Side-chain edits in a minibinder against a type III secretion system chaperone

The target is a type III secretion system chaperone from Alphaproteobacteria.

Target sequence: MPVVNVRRTVPRLTPDRRLKSETSMSYPSPAHALAAIALELGANGLAFDENGIARIGINDDIVVALARGIREDCLDMVAEVPVQLEELTHEMAVNLLLANFRSGGPGLPTFSVNPTDGKVLISNSLQVNRLQLEDLMEAFKSFTGVLYHYHGQGLHDLREHSKPDSGPTVN

Starting binder sequence: MKLPTREEVKEKARKRGFPDYENGHNNNAIAAAKVFGVDDKEELAEKLKKASLEELRELLKMRFPEAQ

Predicted starting complex, target first:
């Protein structure tokens, strides 16, 4: 499967509200949303393969998969965390579940385990027909930020001190 | 501190244009709270620490149908 790499990996987000309308002028399909992400990242050739998956190399060893969701209006973001299921200690598993509670509201990335191959995943699902470009890119940036964290200091903290602190406050 | 209910998670997702699904990331925390009968983060942490590793792995699998 082709991997399209982006050299400066963090998407540029402009924190301006460009549009007041949040209705149907967004993305009619995951492919349209993927094309918008590709354009913003300068990732020419980013397209779904025959399995509905497109892959972005963020740096030397971090790959984000963008996939057609189970729901036809959803784009999924999926990436591996460098932890295998059989490597999970009891303490790590507790901390992953607590981090899911603290990661924030709907649309923020959460941890799971792929039951097919035992890889620990971080994933998010976006209903793209309700998003504008600003929201789409903010979700991508948030996902990659969490992913970077759990490839570095977050992984260390998960194993040593247990206190995942990325969960949002719920109303 | 109290865990959000499933309905609160769904309403927030709907307002932000994210899909309604029972198995999202907050649903993992809500499902764990439901399994253990608690609505407080500190109580949830205590119950999770007592659960077997097999139970914790199952909770991690339940919440991402696209990954399964």
């Amino acid at each position: 499967m082709p991997v399209v790499n982006v050299r400066r990996t963090v998407p540029r987000l402009t924190p301006d509200r460009r549009l007041k309308s949040e209705t149907s002028m967004s993305y009619p399909s995951p492919a349209h949303a993927l094309a918008a992400i590709a354009l913003e990242l300068g990732a020419n050739g980013l397209a779904f393969d025959e399995n509905g998956i497109a892959r972005i190399g963020i740096n030397d060893d971090i790959v984000v998969a963008l996939a057609r969701g189970i729901r036809e209006d959803c784009l999924d973001m999926v990436a591996e965390v460098p932890v295998q299921l059989e490597e999970l200690t009891h303490e790590m598993a507790v901390n992953l579940l607590l981090a899911n509670f603290r990661s924030g509201g709907p649309g923020l990335p959460t941890f799971s385990v792929n039951p097919t191959d035992g890889k620990v995943l971080i994933s998010n699902s976006l209903q793209v027909n309700r998003l504008q470009l600003e929201d789409l890119m903010e979700a991508f940036k948030s996902f990659t930020g969490v992913l970077y964290h759990y490839h570095g200091q977050g992984l260390h903290d998960l194993r040593e001190h247990s206190k995942p602190d990325s969960g949002p406050t719920v109303n | 501190m109290k865990l959000p209910t499933r309905e609160e998670v769904k309403e927030k997702a709907r307002k932000r244009g994210f899909p309604d699904y029972e198995n999202g990331h907050n649903n993992n925390a809500i499902a764990a709270a439901k399994v253990f009968g608690v609505d407080d983060k500190e109580e949830l942490a205590e119950k999770l620490k007592k659960a077997s590793l097999e139970e914790l792995r199952e909770l991690l699998k339940m919440r991402f149908p696209e990954a399964q």

All structures and binding changes here are computed predictions, not measurements.

1. We begin with Leu3Tyr and Leu56Glu on the binder. Leu3, in a loop, rests against the target's Phe101, while Leu56, in helix 4, meets its His90, Ala93, Val94 and Leu97. Predicted affinity falls sharply relative to the start, which remains the running best. The variant cannot be placed reliably. Burying a charge in a largely nonpolar patch is a plausible cause, though the tyrosine may contribute.

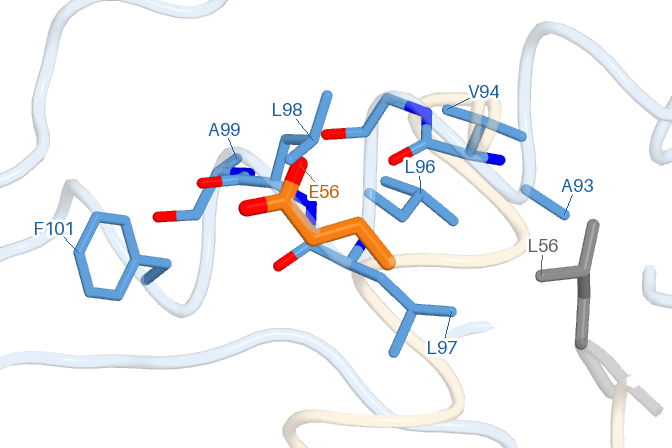
Leu56Glu laid onto the earlier pose, with the old side chain gray, the new one orange, and target residues including Ala93, Val94 and Leu97 blue. Each close-up shows one of several predicted models, with close polar atoms joined by dashes; only those that persist from model to model count as bonds in the text.

2. Next come two loop edits, Phe18Leu and His25Leu. Phe18 touches the target's Pro106, Gly107 and Leu126, and His25 its Pro106 and Thr110. Basically, the pair leaves predicted binding about where it was, and neither is kept. In a shifted pose, Leu18 retains only Pro106, while Leu25 meets the target's Asp76, Asn124 and Ser125 and makes a backbone hydrogen bond to Thr110. Gains and losses may cancel.

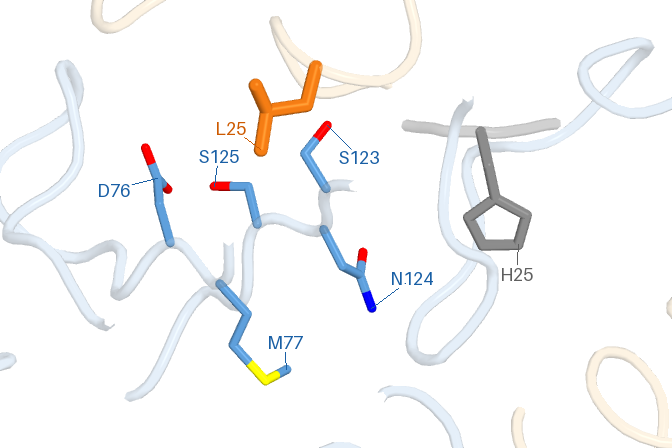
His25Leu near target Asp76, Asn124 and Ser125, with the old binder laid onto the new pose.

3. Asn28Asp changes a helix 2 residue that hydrogen-bonds to the backbone of target Phe111. Under this variant, the interaction is expected to be essentially unaffected, so Asn28 stays. The pose shifts, and aspartate only grazes the target's Asn100, Thr110 and Phe111, suggesting that the hydrogen bond contributes little at this stage.

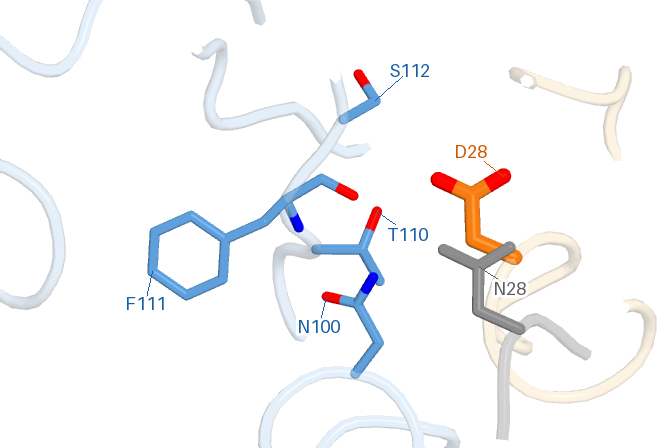
Asn28Asp beside target Asn100, Thr110 and Phe111.

4. Leu56Met, alone, alters the helix 4 leucine facing the target's His90, Ala93, Val94 and Leu97. Predicted affinity after this edit is reduced, and we keep leucine. No dependable pose emerges. Methionine is also nonpolar, so this patch probably prefers leucine's branched shape to a longer, more flexible chain.

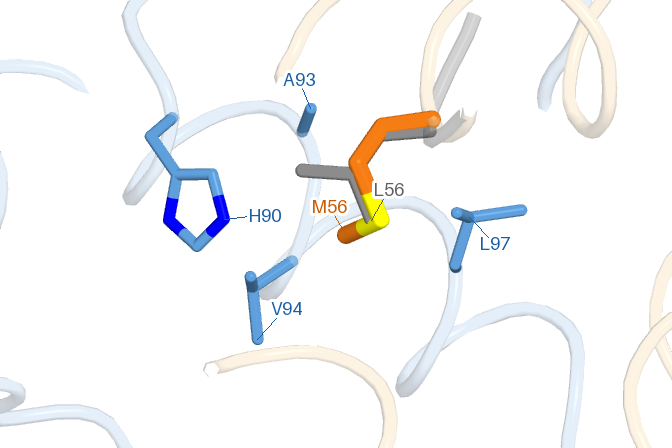
Leu56Met with target His90, Ala93, Val94 and Leu97.

5. In helix 3, Leu44Pro replaces a side chain lying against target Leu98. The variant's computed affinity decreases relative to the running best, and it is set aside. Its placement is uncertain, but proline lacks the backbone hydrogen a helix needs and may distort this one while also removing a nonpolar contact.

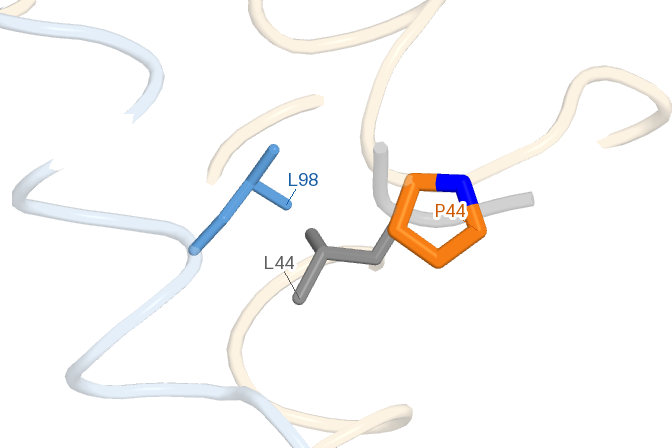
Leu44Pro beside target Leu98.

6. Lys41His also sits in helix 3, where lysine touches the target's Phe101 and Arg102, bringing two positive charges close together. Basically, the edit pushes modelled binding neither way, and Lys41 remains. Histidine contacts target Leu98 and Phe101 and removes the charge pairing, so that repulsion is perhaps a minor cost.

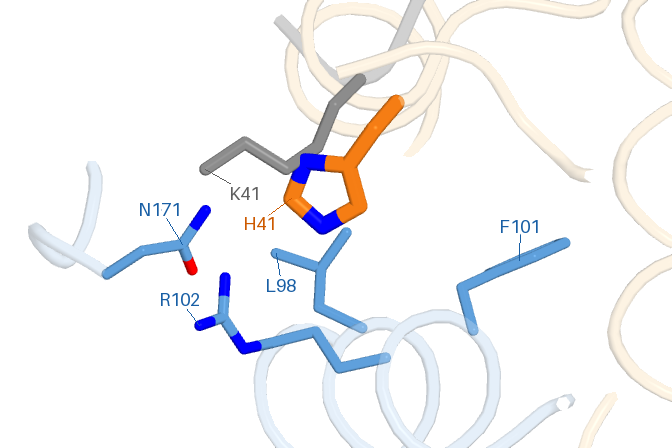
Lys41His with target Leu98, Phe101 and Arg102.

7. Now take Ser52Tyr, in the loop between helices 3 and 4, where serine just brushes target His90. Under this variant, the interaction is predicted to be strongly disfavoured, and the edit is dropped. There is no trustworthy pose to explain why. A bulky ring may simply not fit this turn.

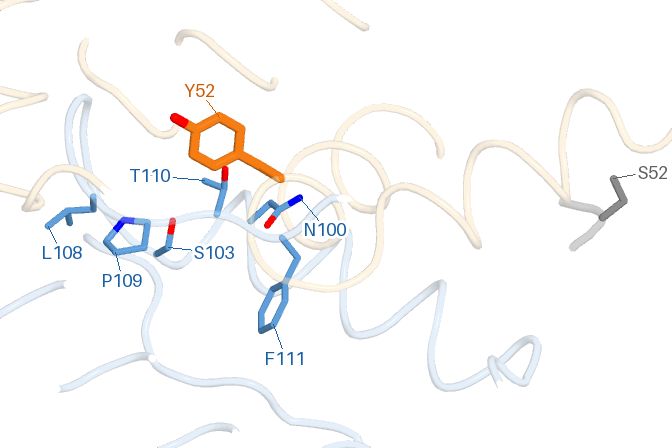
Ser52Tyr laid onto the earlier pose, with target residues including Asn100, Ser103 and Phe111.

8. Arg63Gly removes a helix 4 side chain that has no lasting contact with the target. Predicted affinity after the edit is improved, making this the running best. Glycine itself only skims target Ser112, but the pose shifts and the binder's Phe64 settles against the target's Val113, Asn114 and Leu121. Extra backbone freedom at the helix end probably lets that ring reach the target's strands.

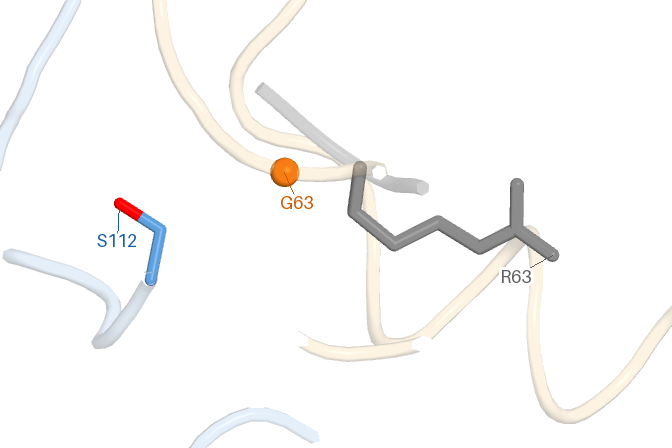
Arg63Gly beside target Ser112.

9. Nearby in helix 4, Lys61Met changes a residue resting on the target's Val113 and Pro115. Computed affinity increases relative to the running best, and we carry the edit forward. Methionine keeps both partners, which likely suit an uncharged chain better. As the pose adjusts, binder Ile30 meets target Phe101, and binder Asn27 and Arg57 hydrogen-bond to the target backbone at Asn100 and Leu88, respectively.

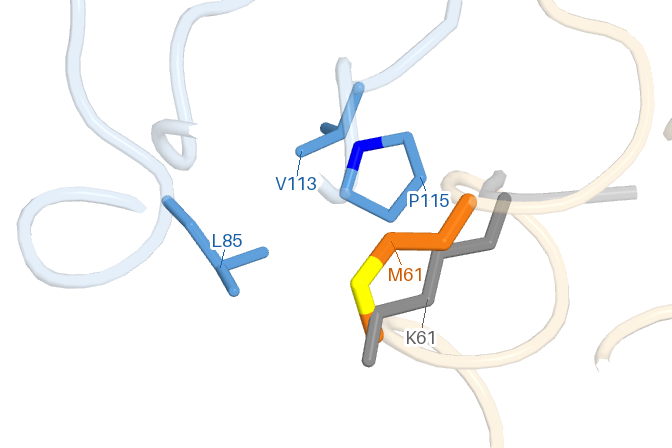
Lys61Met with target Leu85, Val113 and Pro115.

10. Ala29Leu enlarges a helix 2 residue that now sits against the target's Asn100 and Phe101. Basically, it pushes predicted binding downward, so alanine stays. Leucine still touches Phe101, but the binder moves, losing Asn27's hydrogen bond and the contacts of Ile30 with target Phe101 and Lys41 with target Leu98. The larger side chain seems to wedge its neighbours away.

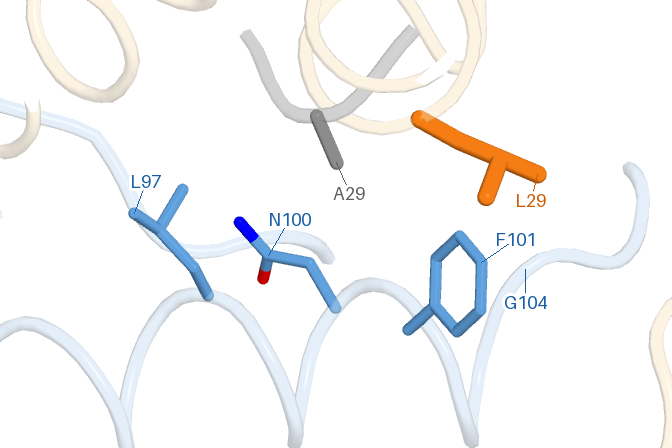
Ala29Leu with target Leu97, Asn100 and Phe101.

11. This step pairs Ala31Val in helix 2 with Asp39Thr in a loop. Ala31 has no consistent partner, and Asp39 lightly touches the target's Phe101 and Arg102. The modelled interaction is largely unaffected, and neither edit is retained. Val31 stays out of contact and Thr39 only grazes Phe101, so both positions look peripheral, although binder Arg6 gains a contact with target Ile70.

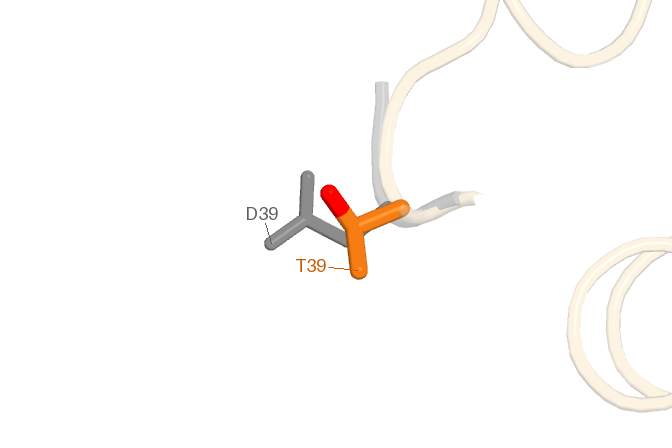
Asp39Thr, with no target residue close enough to be drawn.

12. In the same loop, Asp40Thr changes a residue in glancing contact with target Phe101. Expected affinity after this edit is improved, and it joins the running best. Threonine touches Phe101 just as lightly, so the contacts do not explain the gain. Losing a charge beside a nonpolar patch is one possibility.

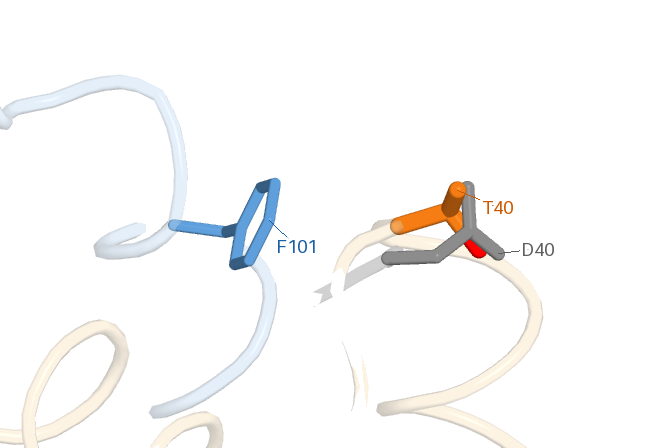
Asp40Thr beside target Phe101.

13. Arg16Leu in helix 1 comes with Ala67Tyr in the binder's tail; neither original residue holds a steady contact. Predicted affinity rises relative to the running best, and both are kept. In a shifted pose, Leu16 lies on target Phe101, and Tyr67 on the target's Ile53, Ala67 and Val78. Binder Phe18 gains the target's Phe101, Arg102 and Ser103, while binder Arg57 loses its hydrogen bond to the backbone of target Leu85. Covering more nonpolar surface probably helps, but we cannot divide the credit.

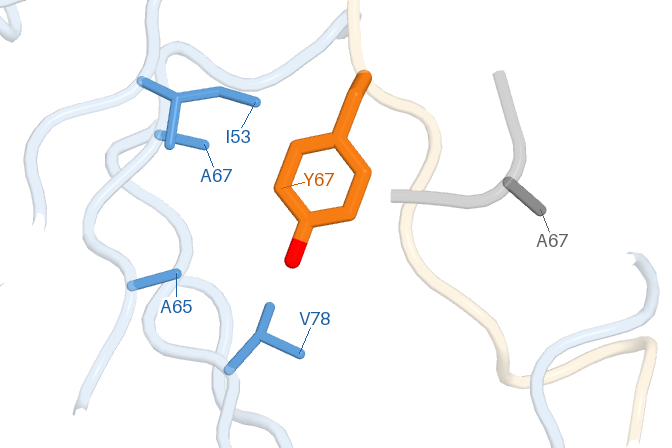
Ala67Tyr with target Ile53, Ala65, Ala67 and Val78, the old binder laid onto the new pose.

14. Consider Ala29Gly with Lys41Tyr. Ala29 touches the target's Asn100 and Phe101; Lys41 touches its Leu98 and Phe101 and hydrogen-bonds to the Leu98 backbone. Basically, the pair pushes computed binding downward and is discarded. Gly29 makes only faint contacts, while Tyr41 adds target Arg102 but loses the hydrogen bond. Despite some gains elsewhere, binder Phe18 gives up its new partners. A looser helix, a crowding ring or both could be responsible.

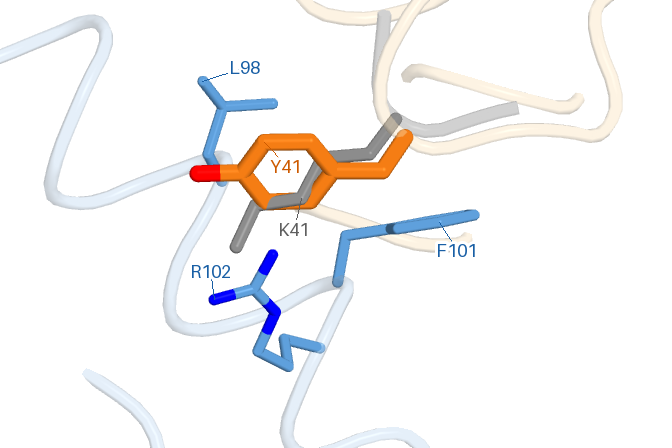
Lys41Tyr with target Leu98, Phe101 and Arg102.

15. Asn23Asp puts a charge on a loop residue that scarcely reaches target Gln127. Under this variant, the predicted interaction is about the same, so Asn23 remains. Aspartate forms salt bridges with the target's Arg71 and Arg130, plus a backbone hydrogen bond to Arg71. These may only repay the cost of stripping water from the charges.

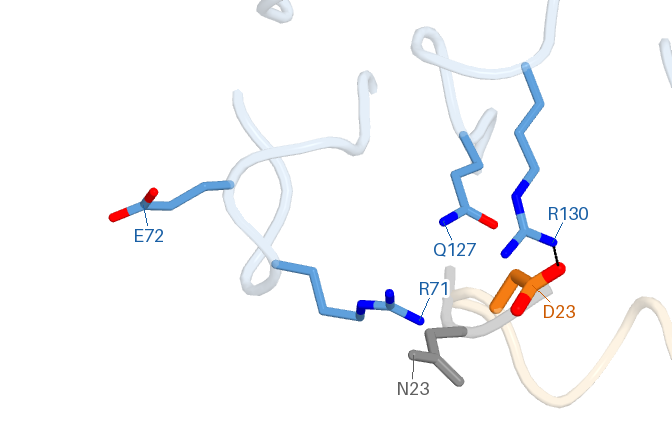
Asn23Asp with target Arg71, Gln127 and Arg130.

16. Leu59Ile moves the branch point of a helix 4 side chain that leans on target Leu97. Modelled affinity after the edit is practically unchanged, and the running best stands. Isoleucine still meets Leu97, although binder Leu56 loses its own contact there. The position appears to accept either nonpolar shape.

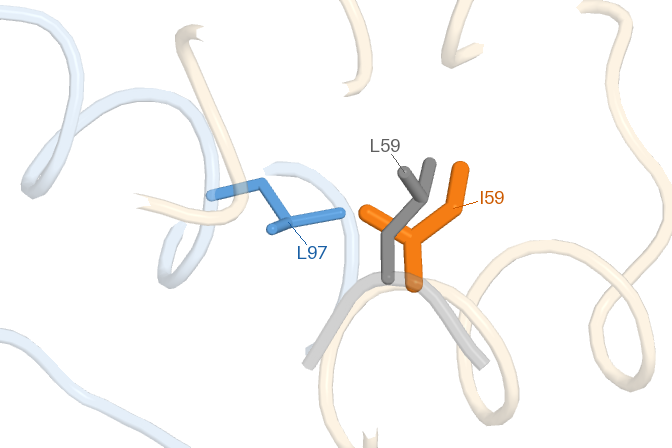
Leu59Ile beside target Leu97.

The best design overall is the one from step 13, carrying Arg16Leu, Asp40Thr, Lys61Met, Arg63Gly and Ala67Tyr. Its predicted binding is far better than the start's, and its interface is modelled with confidence.

Final binder sequence: MKLPTREEVKEKARKLGFPDYENGHNNNAIAAAKVFGVDTKEELAEKLKKASLEELRELLMMGFPEYQ

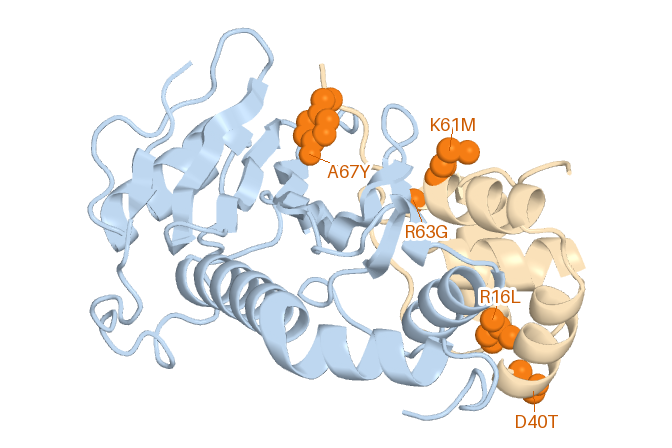
The whole final complex, with the target pale blue, the binder pale orange, and side chains that differ from the start as orange spheres.

So what does this target want? The predictions favour broad nonpolar coverage of its surface from His90 to Phe101. The binder's Leu44, Leu48, Leu56, Leu59 and Leu60 cover the helical part, around target Leu97 and Leu98, while its Leu16, Phe18, Ala29 and Lys41 gather around target Phe101. Binder Asn27, Asn28 and Lys41 add hydrogen bonds to the target backbone.

Along the target's strands, the predictions favour a binder with methionine at 61, a flexible glycine at 63 and aromatic rings at 64 and 67, though neither ring is tested alone. At the interface edge, threonine is preferred to aspartate at binder position 40.

They argue against bulk at binder positions 29 and 52, proline at 44 and replacing leucine at 56. Extra salt bridges from position 23 bring no clear predicted benefit.